Editing an antibody Fv against a hemerythrin domain-containing protein

The target is a hemerythrin domain-containing protein from a Rhodocyclaceae bacterium.

Target sequence: MFRPAIDPMRLPSVGDEKLDAQHRVLLQLGLEASTELGHTFDRSAHRLLNNLVEAIEDHFETEERKLAAVGYPDLDAHRQLHLEVQEKVADLLLNASLGNCSPVEITKLVLNWVEDHVRNADLPYAEFLERAHRACETV

Starting Fv, with VH and VL each numbered sequentially: VH: EVQLVESGGGLVQPGGSLRLSCATSGYRSVPLMIHWVRQAPGKGLEWVASIHTVRGIANYNQRFKGRFTISLDKSKRTAYLQMNSLRAEDTAVYYCASEYGFDREYWGQGTLVTVSS VL: DIQMTQSPSSLSASVGDRVTITCRASQSISNNGVNYLHWYQQKPGKAPKVLISYFGERQSGVPSRFSGSGSGTDFTLTISSLQPEDFATYYCQHYGLQGWTFGQGTKVEIK

This is the structural model for those sequences.
Amino acid sequence: MFRPAIDPMRLPSVGDEKLDAQHRVLLQLGLEASTELGHTFDRSAHRLLNNLVEAIEDHFETEERKLAAVGYPDLDAHRQLHLEVQEKVADLLLNASLGNCSPVEITKLVLNWVEDHVRNADLPYAEFLERAHRACETV
Amino acid sequence: EVQLVESGGGLVQPGGSLRLSCATSGYRSVPLMIHWVRQAPGKGLEWVASIHTVRGIANYNQRFKGRFTISLDKSKRTAYLQMNSLRAEDTAVYYCASEYGFDREYWGQGTLVTVSS
Amino acid sequence: DIQMTQSPSSLSASVGDRVTITCRASQSISNNGVNYLHWYQQKPGKAPKVLISYFGERQSGVPSRFSGSGSGTDFTLTISSLQPEDFATYYCQHYGLQGWTFGQGTKVEIK
């Protein structure tokens, strides 16, 4: 009997269905890539890594837009955390495409980052989203 | 959408200097590389320089080493090409290009540099 | 340094023709199934546009009549049925640690 190392259903909710779904998609794509990617940059790696990168971009754009719309006061700090991981991913993508590192290193980075980021950076905004929602429900 | 806009081109005398700018906008992630490519009138494409956006490491076509310098201001999301000791042969349209992920490459429309008396 | 040699330098063809452009690298530019070569299209007065990358993959929005093939030192861009909008100059380009190198270009004219 085996337990998975990472369980997408154990991620906490941030109180937004779309953001929660995107968090699960990122973990799902990362897990799928970790089982399918080898140490060689090939056509399968190219496709899987592009899908993962696009999912990250979609998620960060959606999250930052939603937080901007409700005036989240720590949005700039949150954007900086997103920028930092995107820089690490860009560096690894370039090196992988040149044969300088294993494609699987990118999936390890993303998998480790998603759970930590949701728990430590995203949960703090969940209370703000909830308060903003209640303010809109007057009368 | 991603857009690259070159500026700073114009008429300059031989021996002069110009700094070209490549302003980037509309991107959803960090580009991998930014490049400068030139094209003299009626001629082919010639790579000038590239910069690693994360590490800031520059690579140059050896023809331009010592005369041209590429740099990046991350906060302004702008790359630069400093061109010194310009010669008539440097007359060209100068393009910038960027790479995002593996298959997303974007080009500006170019800026004309004319080196003549 | 890697040099890229394109052939032919120019050609004229009719709408519907199959067109083949070749590119030869001075040394191998393939590794583990990756070709470190791109194909570009440039129309007069416009910036170049990437058509084919890495594994011979067409970029988004590129018509299926364009295809890339080859490995090692010899590469081919094929246009299976030439259309009027395909009048342009085509470049191969090596992508690597030392930077970029362009072939000299192939001008395609429509009769």
């Amino acid at each position: 009997m085996f337990r998975p190392a990472i369980d997408p259903m154990r991620l906490p909710s941030v109180g937004d269905e779309k953001l929660d779904a995107q968090h699960r998609v990122l973990l799902q794509l990362g897990l799928e890539a970790s089982t399918e990617l080898g140490h060689t940059f090939d056509r399968s790696a190219h496709r899987l890594l592009n899908n993962l990168v696009e999912a990250i971009e979609d998620h960060f754009e959606t999250e930052e837009r939603k937080l901007a719309a409700v005036g989240y006061p720590d949005l700039d700090a949150h954007r900086q955390l997103h920028l930092e991981v995107q820089e690490k991913v860009a560096d690894l993508l370039l090196n992988a495409s040149l044969g300088n590192c294993s494609p699987v290193e990118i999936t390890k980075l993303v998998l480790n980052w998603v759970e930590d980021h949701v728990r430590n950076a995203d949960l703090p905004y969940a209370e703000f989203l909830e308060r903003a929602h209640r303010a809109c429900e007057t009368v | 959408e991603v857009q690259l806009v070159e500026s700073g081109g114009g008429l300059v005398q031989p021996g002069g200097s110009l700094r070209l700018s490549c302003a980037t906008s509309g991107y959803r992630s960090v580009p991998l590389m930014i490049h400068w490519v030139r094209q003299a009138p009626g001629k082919g494409l010639e790579w000038v320089a590239s910069i690693h956006t994360v590490r800031g490491i520059a690579n140059y076509n050896q023809r331009f080493k010592g005369r041209f310098t590429i740099s990046l201001d991350k906060s302004k999301r702008t790359a630069y090409l400093q061109m010194n000791s310009l010669r008539a042969e440097d007359t060209a349209v100068y393009y910038c290009a960027s790479e995002y992920g593996f298959d997303r490459e974007y080009w500006g429309q170019g800026t004309l540099v004319t080196v003549s008396s | 340094d890697i040099q890229m040699t394109q052939s032919p330098s120019s050609l004229s063809a009719s709408v519907g023709d199959r067109v083949t452009i070749t590119c030869r690298a001075s040394q191998s530019i393939s590794n583990n199934g990756v070709n470190y070569l791109h194909w570009y299209q440039q129309k007069p007065g416009k910036a170049p546009k990437v058509l084919i990358s890495y594994f011979g993959e067409r970029q988004s929005g590129v018509p299926s009549r364009f295809s890339g093939s080859g490995s090692g030192t010899d590469f081919t861009l094929t246009i299976s049925s030439l259309q009027p909008e395909d009048f342009a100059t085509y470049y191969c380009q090596h992508y690597g640690l030392q930077g970029w190198t362009f072939g000299q270009g192939t001008k395609v004219e429509i009769k």

All structures, and all verdicts on whether an edit strengthened, weakened or preserved binding, were computed rather than measured.

Variant 1. The first edits were VH Leu32Met/VL Tyr95Ala. Leu32, in CDR-H1, rested against target Ala90 and Leu94, while Tyr95, in CDR-L3, only grazed Leu94. With this pair included, the binder was predicted to underperform the starting design. Met32 extended its reach to target Glu87 and Asp91, and Ala95 just brushed Leu98. Meanwhile, VH Arg28 traded its salt bridges to target Asp58 and Glu61 for one to Glu64. That shift or the missing aromatic ring may have been costly, but the edits could not be judged separately.

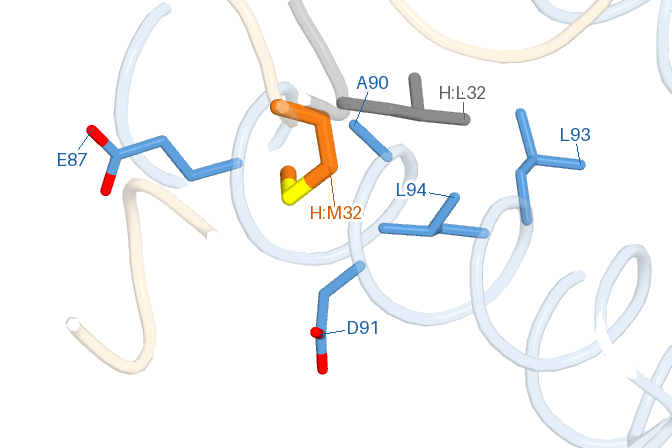
VH Leu32Met near target Glu87, Ala90, Asp91 and Leu94, with the old side chain gray, the new one orange and target residues blue. Only one of the repeated predictions is pictured each time, with dashes for its possible hydrogen bonds; some don't hold up in repeat predictions, and the text doesn't count them.

Variant 2. Next came VH Arg28Pro/Gly101Pro. Besides its salt bridges, Arg28 lay against target Glu57 and made a backbone hydrogen bond to Gln86. Gly101, in CDR-H3, had no stable contact. As a result of these edits, much of the predicted affinity was lost. Pro101 reached target Leu93 and Leu94, but Pro28 kept only the contact with Glu57, and neighboring VH Ser29 and Val30 lost packing. Proline has neither a charge nor a backbone NH to donate, so it probably could not stand in for arginine on this acidic surface.

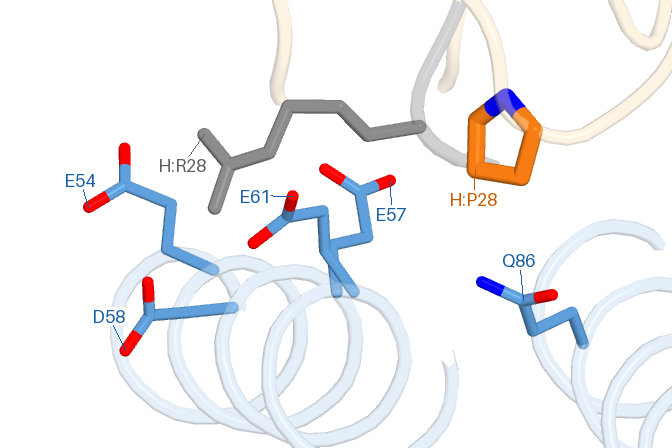
VH Arg28Pro beside target Glu57, Asp58, Glu61 and Gln86.

Variant 3. This variant carried VH Phe102Arg/VL Phe55Tyr. Phe102 sat in a largely hydrophobic pocket formed by target Phe41, His46, Leu49, Asn50, Leu93 and Ser97. Phe55, in CDR-L2, lay along target Phe41, Asp42, Arg43 and His46, with a backbone hydrogen bond to Arg43. Scoring the pair suggested far poorer binding. No reliable pose emerged, so there were no new contacts to inspect. Burying a charge in that pocket is a plausible cause, though the added hydroxyl on VL may also have mattered.

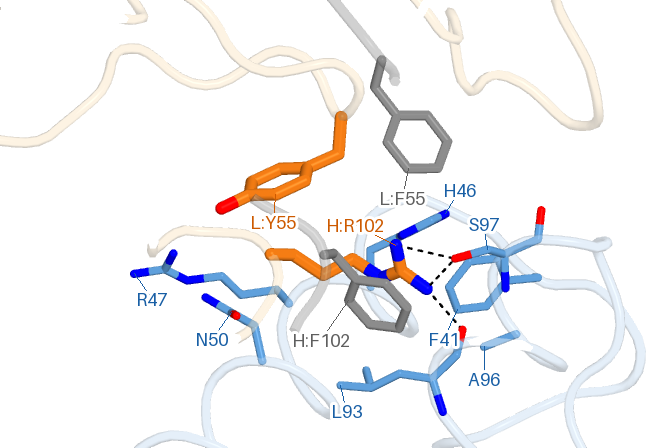
VH Phe102Arg/VL Phe55Tyr with target Phe41, His46, Arg47, Asn50, Leu93 and Ser97.

Variant 4. VH Phe102Tyr/VL Val34Tyr changed the pocket residue together with a CDR-L1 valine that touched target Phe41. With these edits, the predicted affinity for the target fell sharply. Again the complex could not be placed with confidence. Both original residues contacted Phe41, so enlarging both may have crowded it.

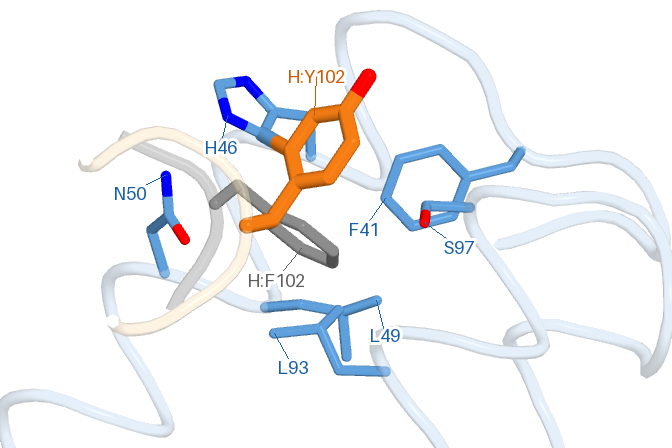
VH Phe102Tyr among target Phe41, His46, Leu49, Asn50, Leu93 and Ser97.

Variant 5. The edits were VH Val54Thr/VL Val34Phe. Val54, in CDR-H2, leaned on target Glu87, and Val34 on Phe41. Predicted binding after these edits deteriorated. Thr54 and Phe34 kept the same partners, and VH Arg28 added packing against target Glu61, so the contacts did not explain the decline.

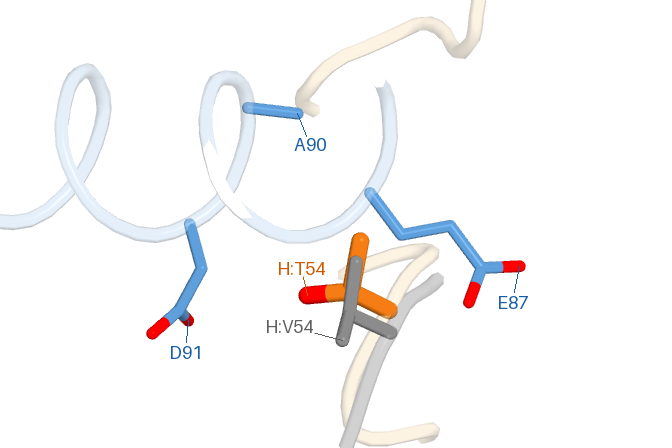
VH Val54Thr near target Glu87, Ala90 and Asp91.

Variant 6. VH Gly101Ser/Phe102Tyr altered the contact-free glycine and its neighbor in the pocket. With both in place, the binder was expected to trail the best design so far, still the starting Fv. Ser101 skimmed target Asn50 and Val53. Tyr102 kept most of the pocket contacts and formed hydrogen bonds with Asn50 and the backbone of Leu93. VL Glu57 gained a salt bridge to target Arg47, but VL Phe55 lost its packing on Asp42 and Arg43. The new polar bonds may not have repaid the cost of burying a hydroxyl and disturbing nearby packing.

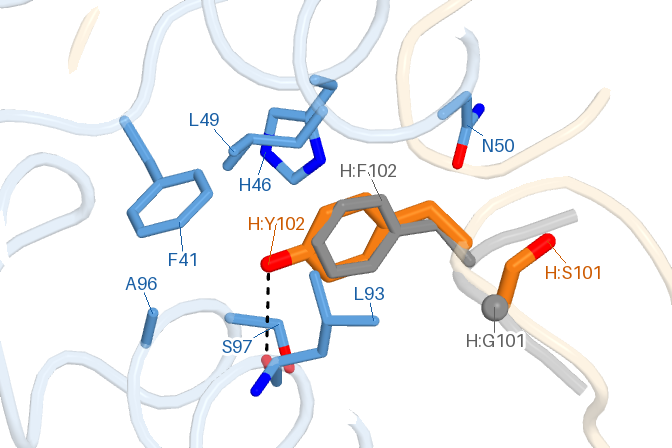
VH Gly101Ser/Phe102Tyr with target Phe41, His46, Asn50 and Leu93.

Variant 7. This one combined VH Arg55Tyr/VL Gly96Thr. Arg55, in CDR-H2, formed a salt bridge with target Asp91, and Gly96 was in faint contact with Leu98. The edits led to a loss of predicted affinity. Tyr55 offered Asp91 a neutral hydrogen bond, and Thr96 found no lasting partner. VH Tyr27 gained a hydrogen bond to target Glu57, while VH Arg28 again left Asp58 and Glu61 for Glu64. An exposed aspartate was probably better served by an opposite charge.

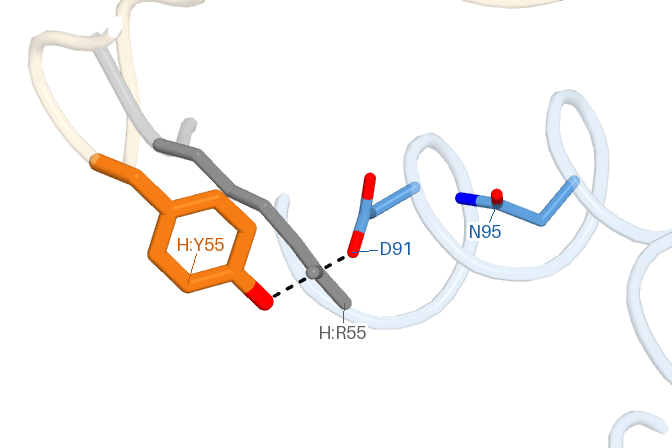
VH Arg55Tyr beside target Asp91 and Asn95.

Variant 8. VL Tyr54Phe/Tyr95Phe removed the hydroxyls from tyrosines at the edge of the interface. Tyr54 lightly touched target His46 and Ser97, and Tyr95 did the same at Leu94. Scoring these edits pointed to poorer binding. Phe54 settled against target Phe41 and His46, whereas Phe95 made no persistent contact. VH Arg28 lost its hold on target Glu57, Asp58 and Glu61, which may have contributed, although the contacts did not show how VL edits would cause that.

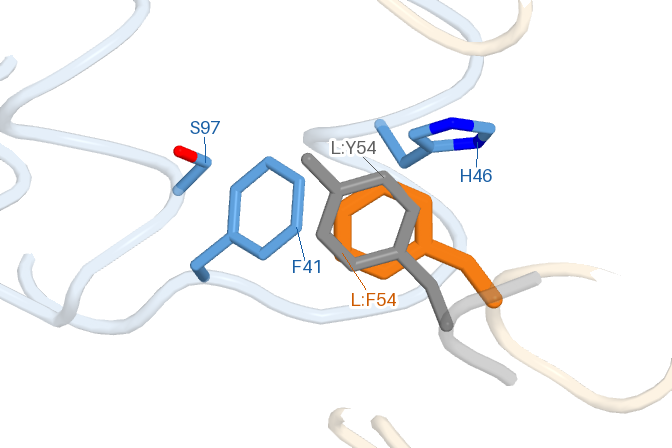
VL Tyr54Phe near target Phe41, His46 and Ser97.

Variant 9. In VH Phe102Tyr/Asp103Glu, the pocket residue changed along with an aspartate that hydrogen-bonded to target His46 and Asn50. With this pair, the modelled affinity dropped steeply. Both new residues hydrogen-bonded to His46, but Tyr102 no longer reached Leu49, and Glu103 did not bond to Asn50. VH Arg28 also lost its links to target Asp58 and Gln86. Tyr102 had now accompanied a decline with each of three different partners, suggesting that the pocket disfavored the extra hydroxyl.

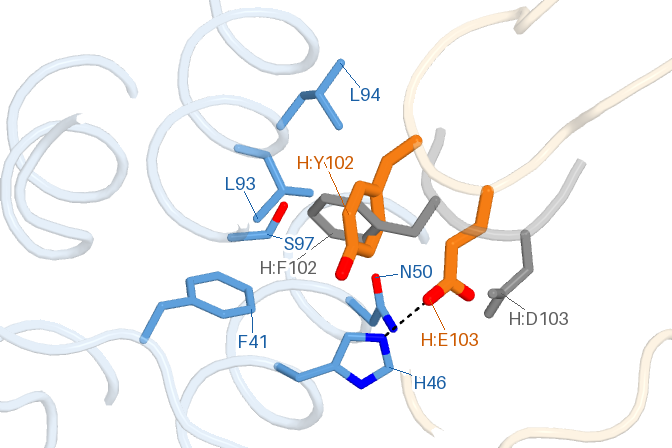
VH Phe102Tyr/Asp103Glu with target Phe41, His46, Asn50 and Leu93, the old binder laid onto the new pose.

Variant 10. VH Phe102Trp/VL Asn32Tyr put larger side chains in the pocket and at a CDR-L1 position touching target Thr40. Computed binding after these edits deteriorated markedly. Tyr32 stayed on Thr40. Trp102 kept target Phe41, His46, Leu93 and Ser97 but lost Leu49 and Asn50, and VH Arg28 again let go of Asp58 and Gln86. The indole may have been too bulky to seat without shifting the Fv.

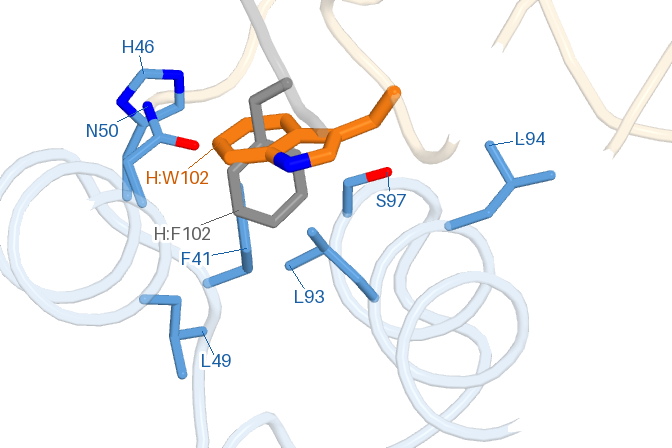
VH Phe102Trp among target Phe41, His46, Leu49, Asn50, Leu93 and Ser97.

Variant 11. VH Arg55Tyr/Glu105Asp replaced the salt-bridge partner of target Asp91 and shortened a CDR-H3 residue with no stable target contact. With these edits included, the binder was predicted to fall far short of the best design so far. Its pose was too uncertain to read. Losing the charge at position 55 fitted variant 7, and the larger drop here might reflect a role for Glu105 in shaping its loop.

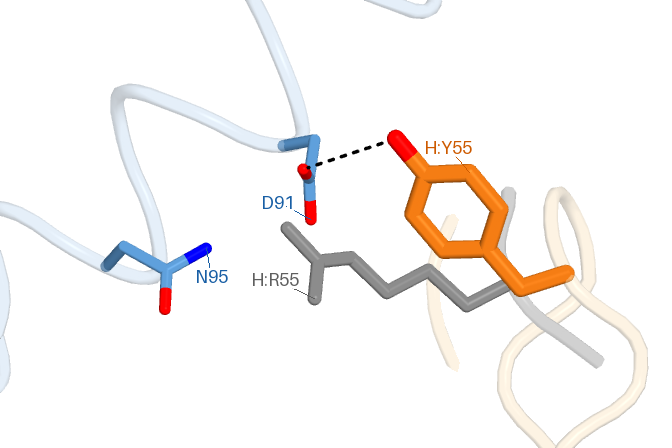
VH Arg55Tyr next to target Asp91 and Asn95.

Variant 12. The edits were VH Ser29Gly/His52Phe. Ser29 lay against target Glu57 and hydrogen-bonded to it, while His52 only grazed Leu94. As a result of the pair, predicted affinity was lost. Phe52 made firmer contact with Leu94, but Gly29 merely brushed Gln86, and VH Arg28 once more moved from target Asp58 and Glu61 to Glu64. Removing the serine may have loosened CDR-H1 on the acidic patch.

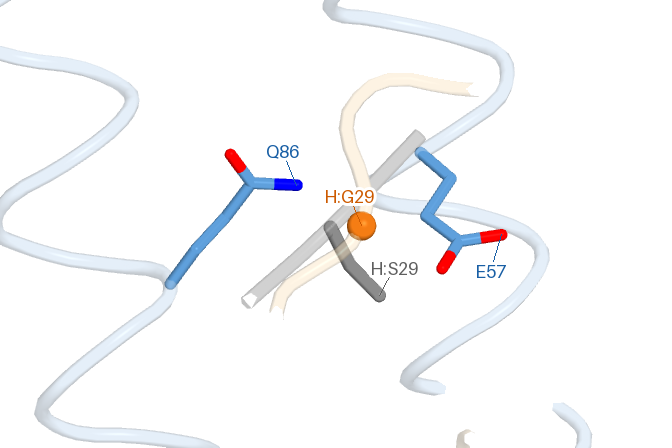
VH Ser29Gly near target Glu57 and Gln86.

Variant 13. VH Leu32Met/Gly101Arg revisited the leucine on target Ala90 and Leu94 and the glycine with no steady partner. Scoring this pair suggested better binding, and it became the best design so far. Met32 added target Leu93 to its contacts, and Arg101 formed a salt bridge with target Glu57. VH Arg104 gave up its own bridge to that residue, and VH Asp103 lost its hydrogen bonds to target His46 and Asn50, while VL Tyr54 and VL Glu57 gained packing. Arginine's length and charge plausibly reached an acid that proline and serine could not. Still, Met32 had also appeared in the unfavorable variant 1, and neither edit was tested alone.

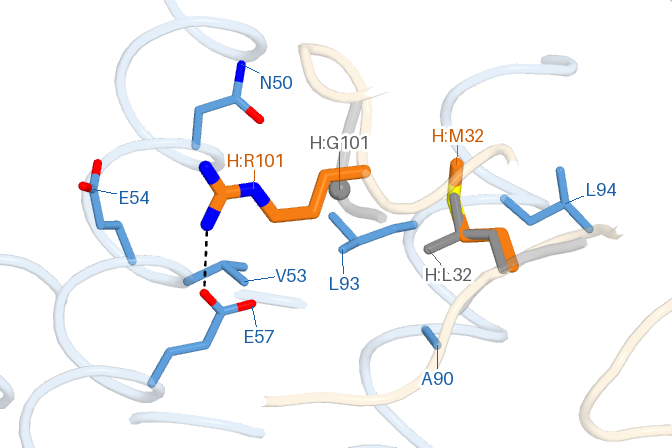
VH Leu32Met/Gly101Arg with target Val53, Glu54, Glu57, Ala90, Leu93 and Leu94.

Variant 14. VH Phe102Leu/VL Tyr54Arg was built on variant 13, keeping Met32 and Arg101. In that design, Phe102 filled its usual pocket and Tyr54 lay against target Phe41, His46 and Ser97. With the new edits, the predicted affinity rose, and both were kept. Leu102 touched only Phe41, His46 and Leu93, while Arg54 hydrogen-bonded to the backbone of Ser97. VH Asp103 regained its bond to His46, although VH Val30 and His52 lost packing on target Ala90 and Leu94, respectively. Unlike arginine, tyrosine or tryptophan, leucine kept position 102 nonpolar without adding bulk. That may have helped, but the gain could equally have come from Arg54.

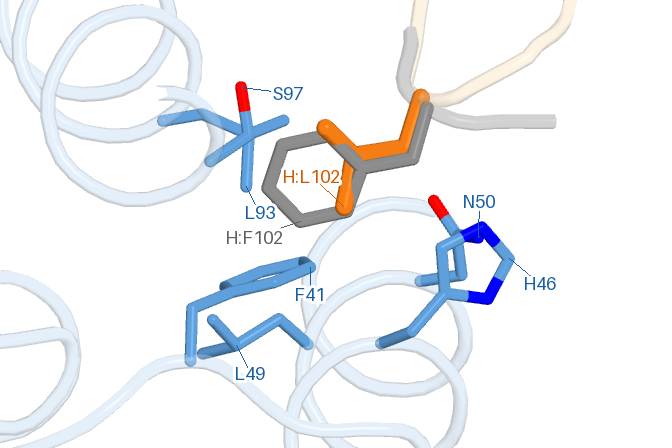
VH Phe102Leu among target Phe41, His46, Leu49, Asn50, Leu93 and Ser97.

Variant 14 was the best design overall. It carried VH Leu32Met/Gly101Arg/Phe102Leu and VL Tyr54Arg, had a confidently modelled interface, and was predicted to bind better than the starting Fv.

Final sequences: VH: EVQLVESGGGLVQPGGSLRLSCATSGYRSVPMMIHWVRQAPGKGLEWVASIHTVRGIANYNQRFKGRFTISLDKSKRTAYLQMNSLRAEDTAVYYCASEYRLDREYWGQGTLVTVSS VL: DIQMTQSPSSLSASVGDRVTITCRASQSISNNGVNYLHWYQQKPGKAPKVLISRFGERQSGVPSRFSGSGSGTDFTLTISSLQPEDFATYYCQHYGLQGWTFGQGTKVEIK

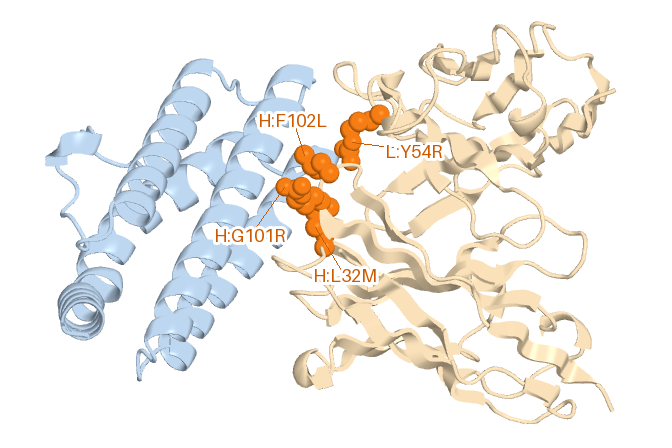
The final complex, with the target pale blue, the binder pale orange and side chains that differ from the start as orange spheres.

The predictions favored a binder that met this target's acidic helical surfaces with positive charge. In the final model, VH Arg28 paired with target Asp58 and Glu61, VH Arg101 with Glu57, VH Arg55 with Asp91, and the framework residue VH Lys74 with Glu87. VH Ser29 and Tyr100 also supported target Glu57. The charges were reversed at target Arg43, which paired with VL Glu57.

The nonpolar surfaces were best matched by hydrophobic side chains of moderate size. These were leucine or phenylalanine at VH 102 against target Phe41, His46 and Leu93, and methionines at VH 32 and 33 on Leu94. VL Tyr36, Tyr95 and Leu97 covered target Leu98, and VL Phe55 lay along Phe41 to Arg43. At the pocket's rim, the favored design had VH Asp103 bonding to target His46 and VL Arg54 to the backbone of Ser97.

The predictions argued against charge, a hydroxyl or extra bulk at VH 102, aromatic rings at VL 34, removing the arginines at VH 28 and 55, and replacing VL Tyr95. They also tended to disfavor variants in which VH Arg28 slipped off target Asp58. Because every variant changed two residues, these preferences remain inferences from paired edits.